The binder, a nanobody, covers a short helix and neighboring loops on the archaeal small ribosomal subunit protein eS6. All structures and outcomes here are computed, with a prediction model's rating of the interface standing in for experiment.

Target sequence: MSQQAAGPRMVLSDPVQKKASTIQLTPQQLTLLIGKRIGETVDGGVFGYKGYLIKITGGSDKDGFPMRPDVSGPRKVRVLLSGGPGFHPRRKPASKRKKKRARRLVKGLRKRVTVRGDTISEAIAQINAILVKKGEQDVAG

Starting nanobody: QLQLVESGGGLVQAGGSMRLSCAASRNIDDYAVGWHRQAPGKQRELVAKILDELTLYADSVKGRFTISRDNTKNTVYLQMNSLKVEDTAVYYCAATDIYSFRSYWGQGTQVTVSS

A model of the two together, with the target as the first chain:
């Protein structure tokens, strides 16, 4: 049954051929990737893509929290995020009388959210990556 | 359970070479073993990793560092050539069990590259 395939998967996009593939990582492949960060490349031959480099672009952990390239490390962290248009975090008013004034949006408010850092760990359920044909550059992206 | 002891660190001039060793207290066939480094004020980063015949390297060390292992001695080596001042860091050996994904870490060895 599919329970044995509960290990992490890697979603590989090929922008030249405009197709995506999903591979199930073996424990060996996952342990080799542990410690790699978003933006880094690996030799695709390890994953059955001889002639390609694989550039890590993102992922998500087993709890569904997304990896963020601007958060260092492999752990879940709570970060302050501010939104663009439409981001309206509510602030609890200090009193009933101040509720009326607090209905006005407070520009610059931030919300603490839980995200995963940029480093692959055993807690990751999905890795997103792109295929880059060898000879293009180590910095293809 | 698994103990890792690093050795071989020290002071070296830029352009020089150094070999680090990581001795494991037991068989490491089922572990991905590698080296991480942490410079002062910086995040710890993966430098190189080996599992069986498969090796991975950080982009910053590719072509200069070589990871290898001796299965008879339960030891993993990091040969560091063409050393740069930027390579100055504490180097940690780490092993990750391929079945449980539990990681074990050594105490670290200082590598200092002087200009």
């Amino acid at each position: 049954m599919s329970q044995q395939a509960a290990g992490p998967r890697m979603v590989l996009s090929d922008p030249v051929q405009k197709k995506a593939s999903t591979i199930q990582l073996t424990p060996q492949q996952l342990t080799l990737l542990i410690g790699k960060r978003i933006g880094e490349t690996v030799d695709g031959g390890v994953f059955g893509y001889k002639g390609y480099l694989i550039k890590i672009t993102g992922g998500s952990d087993k709890d569904g929290f997304p990896m963020r390239p601007d958060v260092s490390g492999p752990r879940k962290v709570r970060v302050l995020l501010s939104g663009g248009p439409g981001f309206h975090p509510r602030r609890k008013p200090a009193s009933k009388r101040k509720k009326k004034r607090a209905r006005r949006l407070v520009k610059g408010l931030r919300k603490r959210v839980t995200v995963r850092g940029d480093t692959i760990s055993e807690a990751i359920a999905q890795i997103n990556a792109i295929l880059v044909k060898k000879g293009e550059q180590d910095v293809a992206g | 359970q698994l103990q890792l002891v690093e050795s071989g660190g020290g002071l070296v001039q830029a352009g020089g070479s150094m070999r680090l060793s990581c001795a494991a207290s037991r068989n490491i066939d089922d572990y991905a073993v590698g080296w991480h480094r942490q410079a002062p004020g910086k995040q710890r980063e993966l430098v190189a990793k080996i599992l069986d015949e498969l090796t991975l390297y950080a982009d910053s060390v590719k072509g200069r560092f070589t990871i290898s292992r001796d299965n008879t001695k339960n030891t993993v080596y990091l040969q560091m050539n063409s050393l740069k001042v930027e390579d100055t860091a504490v180097y940690y050996c780490a092993a990750t069990d391929i079945y449980s994904f539990r990681s074990y870490w050594g105490q670290g060895t200082q590598v200092t590259v002087s200009s």

Numbering is sequential along each chain and follows no antibody scheme. At the start, binder A32 (CDR1), T96 and I98 (CDR3) surround target T31, while binder L51, L54 and L56 (CDR2) gather around target L32. Binder K49 hydrogen bonds to the target backbone at T31 and I34, and the nanobody framework reaches target G35 and S72.

Round 1 introduces D52G and T96D into the binder, and the variant ranks far worse than the start. D52 only grazes target Q28, but T96 rests against target T31, where a buried carboxylate could be costly. The variant has no reliable pose, so neither change can be singled out.

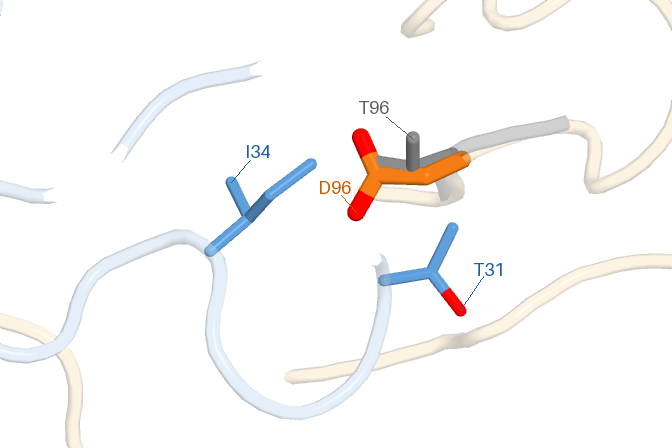
T96D near target T31 and I34, overlaid on the earlier pose, with the old side chain gray, the new one orange and target residues blue. Throughout, dashed lines are the polar contacts of just the one model drawn; the text goes by what most predictions agree on, which may be fewer bonds.

In round 2, L56P and F101R are predicted to be severely damaging. Binder L56 lies against target L32, and binder F101 covers target P27, L30 and E122. Proline may distort CDR2, while arginine replaces a flat nonpolar surface with a flexible, charged one. The new contacts are uncertain.

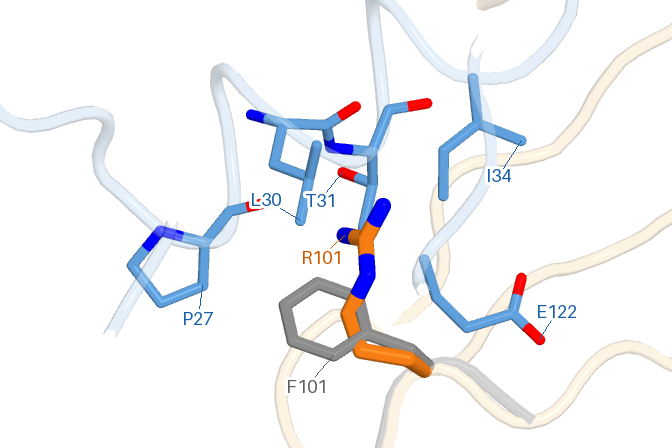
F101R, overlaid on the earlier pose, with target P27, L30, T31, I34 and E122.

Round 3 pairs A32K with A58V, and the modelled interface deteriorates sharply, leaving no dependable placement. Binder A32 sits against target T31, probably with little room for a long, charged side chain. Binder A58 only brushes target K36, although valine there could also contribute.

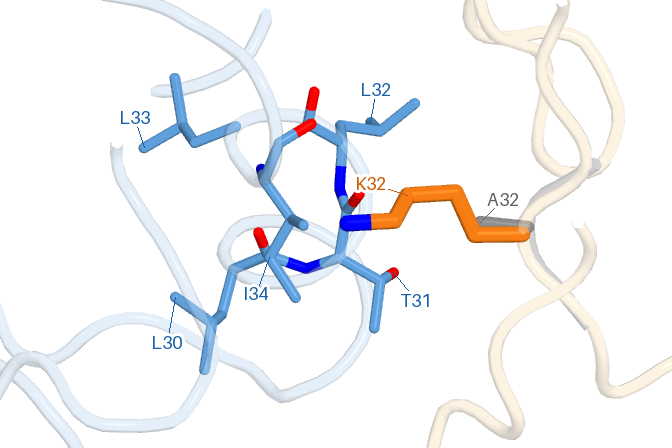
A32K, superposed on the earlier pose, beside target L30 through I34.

D52A and Y57P, in round 4, are computed to be highly unfavorable. The backbone of binder Y57 hydrogen bonds to target K36, and proline, which restricts the backbone and lacks an amide hydrogen, may disrupt that arrangement. Alanine shortens a side chain that hardly reaches target Q28. No trustworthy complex emerges to test either effect.

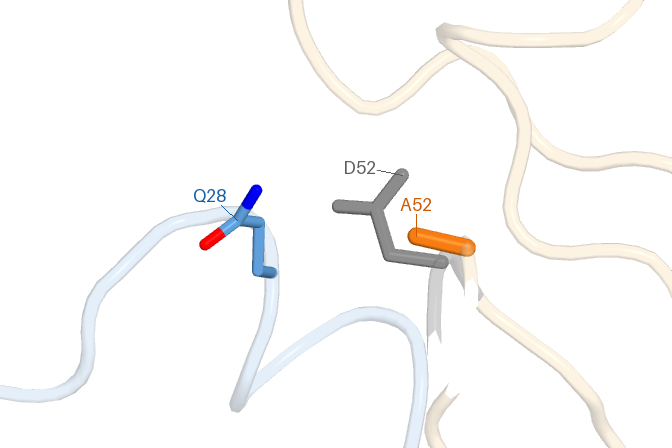
D52A near target Q28, shown in the earlier pose.

Round 5 brings L51Y and L56Y, which rank about level with the start. The binder, however, adopts a different pose. Its L51 contacts target Q28 and L32, whereas Y51 meets target F87 and V106, and position 56 moves from target L32 to L109. The tie therefore says little about whether tyrosines fit the original site, and the start remains the best design so far.

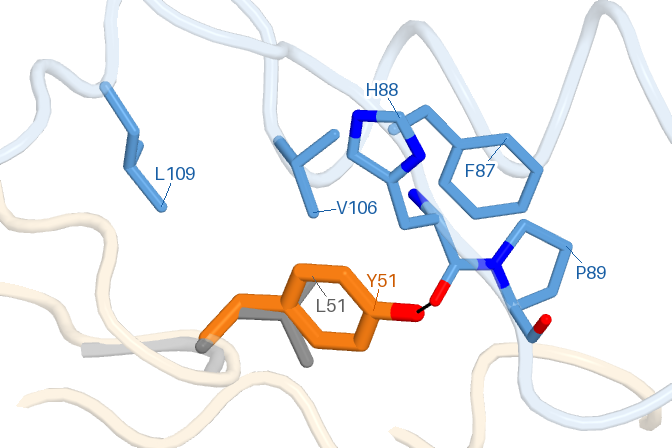
L51Y with target F87, H88, P89, V106 and L109, the old binder laid onto the new pose.

With Y57E and F101M in round 6, binding is predicted to weaken greatly. Glutamate could in principle keep the backbone bond to target K36, so that contact offers no clear explanation. Methionine stays nonpolar but may cover target P27 and L30 less well than a ring. The resulting pose is doubtful.

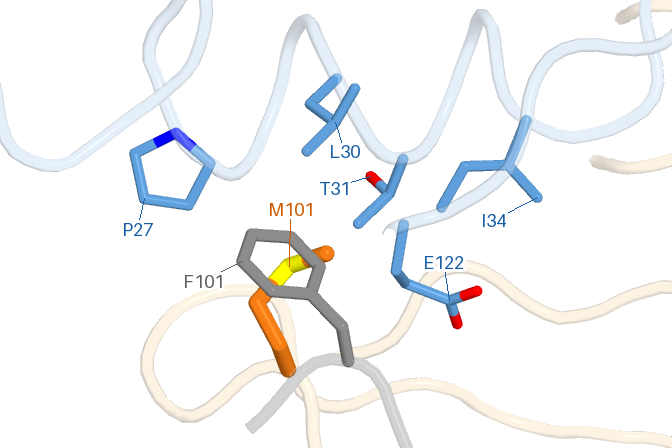
F101M among target P27, L30, T31, I34 and E122.

Round 7 combines Y57A and I98Y and ranks worse. Binder I98 touches target T31, where a larger aromatic group may fit poorly, and alanine strips the ring from the residue bonded to target K36. The variant cannot be placed reliably.

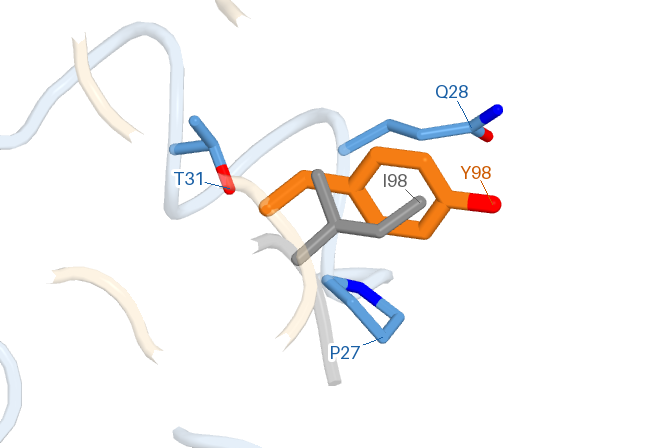
I98Y beside target P27, Q28 and T31.

In round 8, A32L and L56I rank far worse. The original residues contact target T31 and L32, respectively, and although both replacements are nonpolar, no convincing pose results. Leucine may crowd the space that alanine occupies, or isoleucine's altered branching may suit target L32 less well.

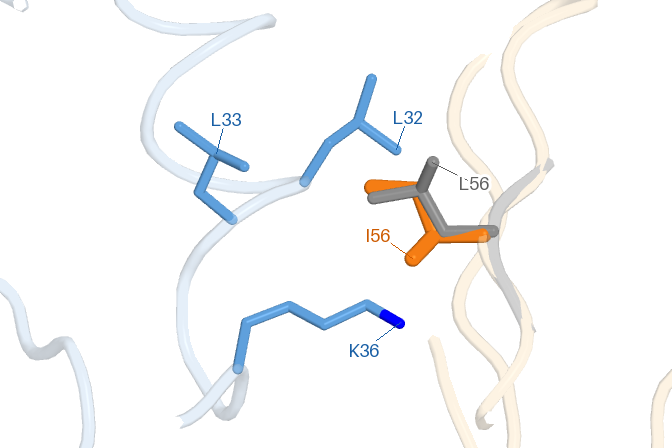
L56I, overlaid on the earlier pose, with target L32, L33 and K36.

T96Y and D97T follow in round 9 and are predicted to be very damaging. Binder T96 packs directly against target T31, which D97 only skims. A tyrosine too bulky for position 96 is a plausible cause, but the changes come together and the new geometry is unresolved.

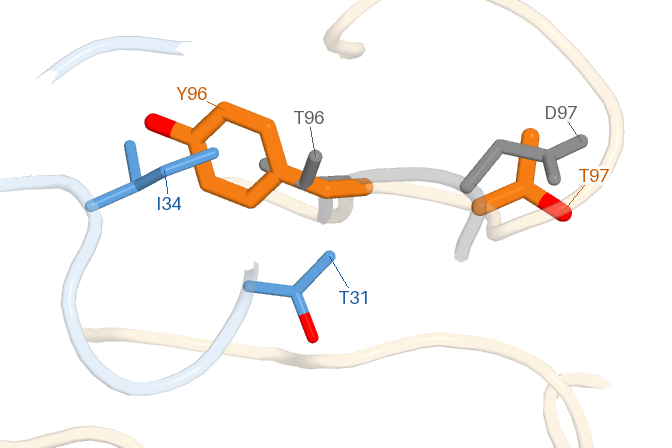
T96Y and D97T near target T31 and I34, shown in the earlier pose.

Round 10 tries D52L with D97Y, a pair computed to be unfavorable. The two aspartates make only marginal contact with target Q28 and T31, respectively, yet with larger, uncharged replacements the placement becomes uncertain. The contacts do not explain this loss.

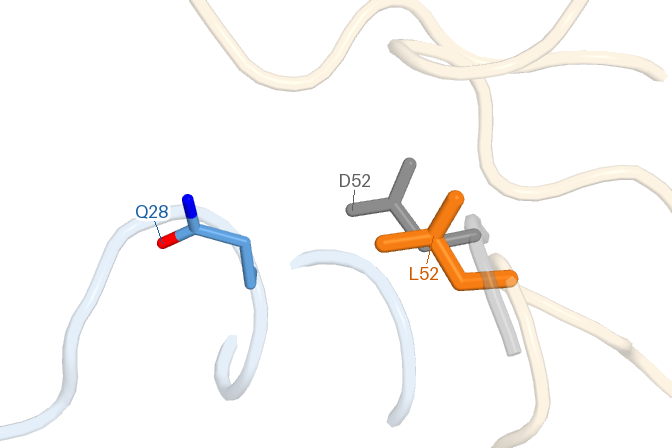
D52L beside target Q28.

Under A32Q and L54W in round 11, the modelled interface deteriorates severely. Binder L54 nestles against target L32 and V46, and binder A32 against target T31. Both changes add bulk where the surfaces already meet, so crowding is a reasonable inference, though no firm pose confirms it.

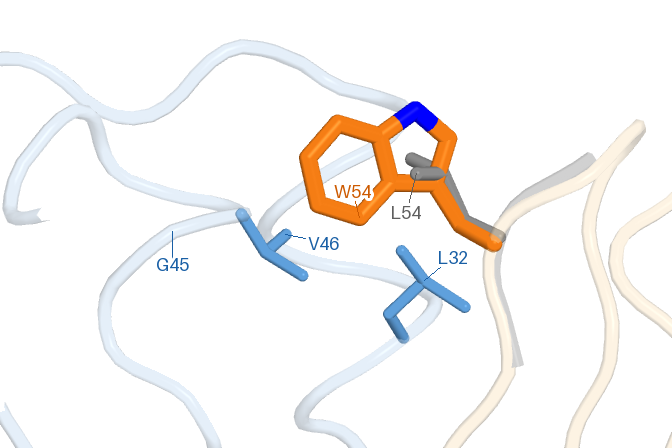
L54W, superposed on the earlier pose, with target L32, G45 and V46.

Round 12 introduces T96V and F101Y, which are predicted to be tolerated, with essentially no change in rank. Valine, similar in shape to threonine, keeps the contact with target T31. Tyrosine retains the ring's contacts with target P27, L30 and E122 and adds T31. Elsewhere, binder E45 approaches target E40, a pairing of like charges that may offset any gain. The start is retained.

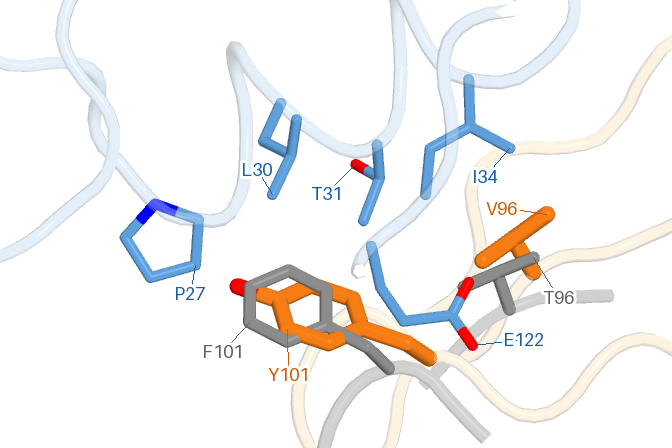
F101Y and T96V with target P27, L30, T31, I34 and E122.

In round 13, T96I accompanies F101Y, and the modelled interface improves. Binder I96 reaches target I34 as well as T31, while Y101 lies against target L30, I34 and E122. This variant differs from the preceding one only at position 96, so isoleucine is favored over valine in this setting, probably because its extra carbon fills nonpolar space beside target I34. Both changes are carried forward in the new best design so far.

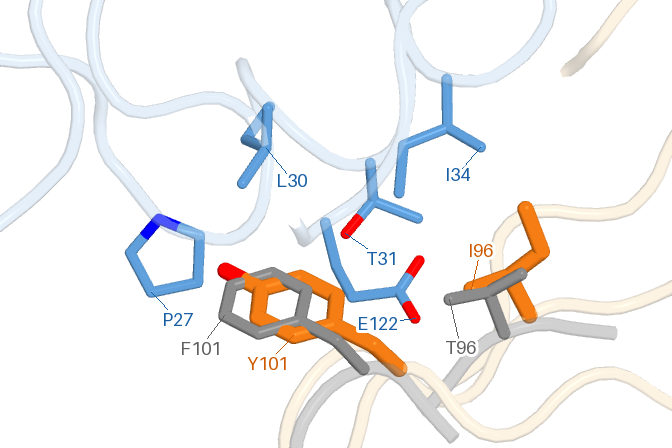
F101Y and T96I with target P27, L30, T31, I34 and E122.

Round 14 adds I28V and L56V, which are predicted to strengthen binding greatly. Binder position 28, in CDR1, has no persistent target contact before or after, and V56 touches target L32 and V42 just as L56 does in the parent design. The gain appears in the framework, where binder D59 now hydrogen bonds to the backbone of target T41 and binder K62 also bonds to that residue. The shorter valine at 56 may let this edge settle closer, although an indirect effect of I28V is possible. Both changes are kept.

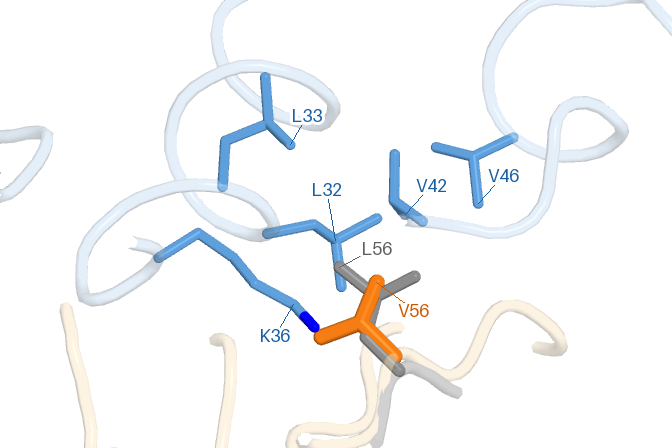
L56V among target L32, L33, K36, V42 and V46.

V56Y and Y57R, in round 15, rank far worse than the updated design and give no credible pose. Tyrosine may be too large for valine's place against target L32 and V42. Arginine puts a positive charge on the residue whose backbone bonds to target K36, itself positive, so repulsion may also contribute.

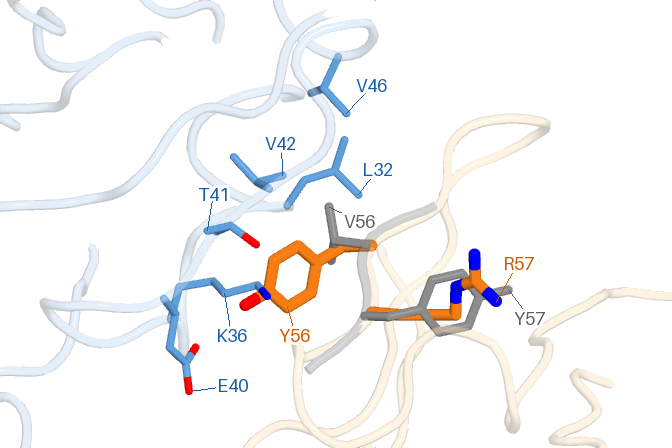
V56Y and Y57R, overlaid on the earlier pose, with target L32, K36, E40, T41, V42 and V46.

Round 16 makes K49F and I98F, and the result is computed to be strongly unfavorable. Binder K49 lies along target L32 and donates hydrogen bonds to the target backbone at T31 and I34, which a phenyl ring cannot do. The other ring replaces an isoleucine fitted against target Q28 and T31. Lost bonds and added bulk are both plausible causes, but the variant's own contacts are undetermined.

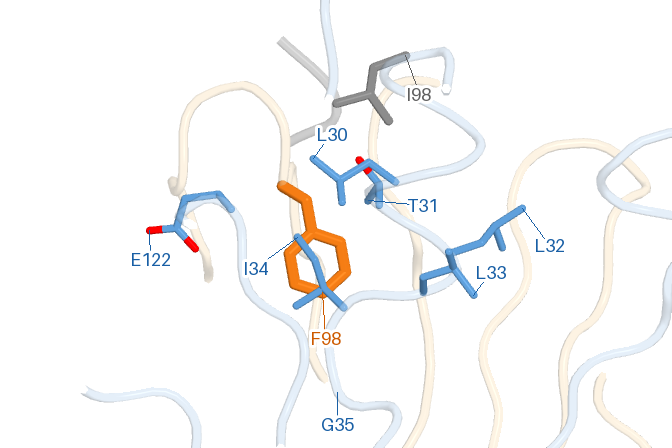
I98F, shown in the earlier pose, with target L30 through G35 and E122.

In round 17, Y57S and Y101R are predicted to weaken binding substantially. Locally the arginine looks well suited: it keeps the contacts with target L30 and E122, forms a salt bridge to E122 and hydrogen bonds to target T31. Binder Y99 also gains contact with target P27. However, the framework loses the bonds from binder R44 to target R37 and from binder D59 to the target T41 backbone, along with the packing of binder L46 against target G35. Binder S57 scarcely reaches target K36. These losses appear to outweigh the gains, whichever change causes them.

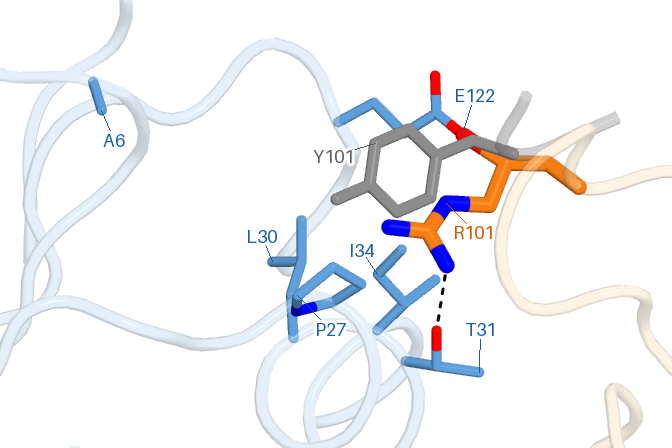
Y101R with target A6, P27, L30, T31, I34 and E122.

Round 18 applies V56L and I96V, and the variant ranks far worse than the best design so far. Both positions keep their target partners, L32 and V42 for 56, and T31 and I34 for 96. Yet the hydrogen bonds from binder D59 and K62 to target T41 disappear, as does the contact of binder I98 with target Q28. Because binder V28 is still present, it cannot secure those bonds alone. This supports a role for V56, though I96V may share responsibility.

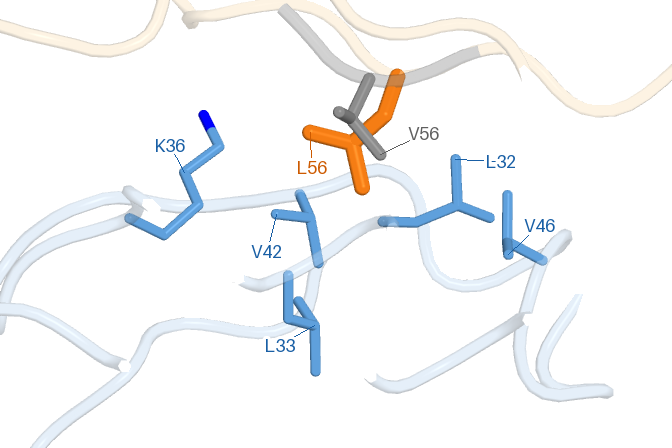
V56L among target L32, L33, K36, V42 and V46.

The overall best design comes from round 14. It carries I28V, L56V, T96I and F101Y, ranks far better than the start and has a confidently predicted interface.

Final nanobody: QLQLVESGGGLVQAGGSMRLSCAASRNVDDYAVGWHRQAPGKQRELVAKILDELTVYADSVKGRFTISRDNTKNTVYLQMNSLKVEDTAVYYCAAIDIYSYRSYWGQGTQVTVSS

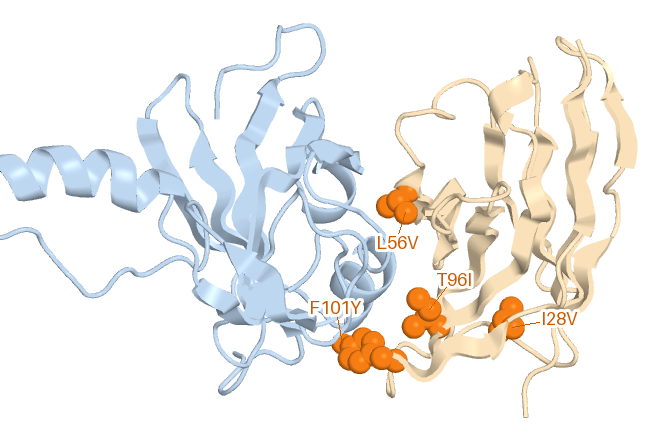
The whole final complex, with the target pale blue, the binder pale orange and side chains that differ from the start as orange spheres.

Against this target, the predictions favor closely fitted nonpolar side chains around target T31, L32 and I34. On the binder, that means alanine at 32, isoleucine at 96 and 98, leucine at 51 and 54, and a compact valine at 56, with an aromatic ring at 101 covering target L30 and E122. They also favor keeping the surrounding hydrogen bonds: binder K49 to the target backbone at T31 and I34, the binder backbone at Y57 and R44 to target K36 and R37, and binder D59 and K62 to target T41.

Variants that enlarge binder 32 or 54, put aromatic rings at 49, 96 or 98, charge 96, introduce proline into CDR2, replace D52, D97 or Y57, or remove the ring at 101 all rank worse, although each such change is seen only alongside another. The predictions favor small adjustments of side-chain size that preserve the framework contacts over added bulk or a new salt bridge gained while those contacts are lost.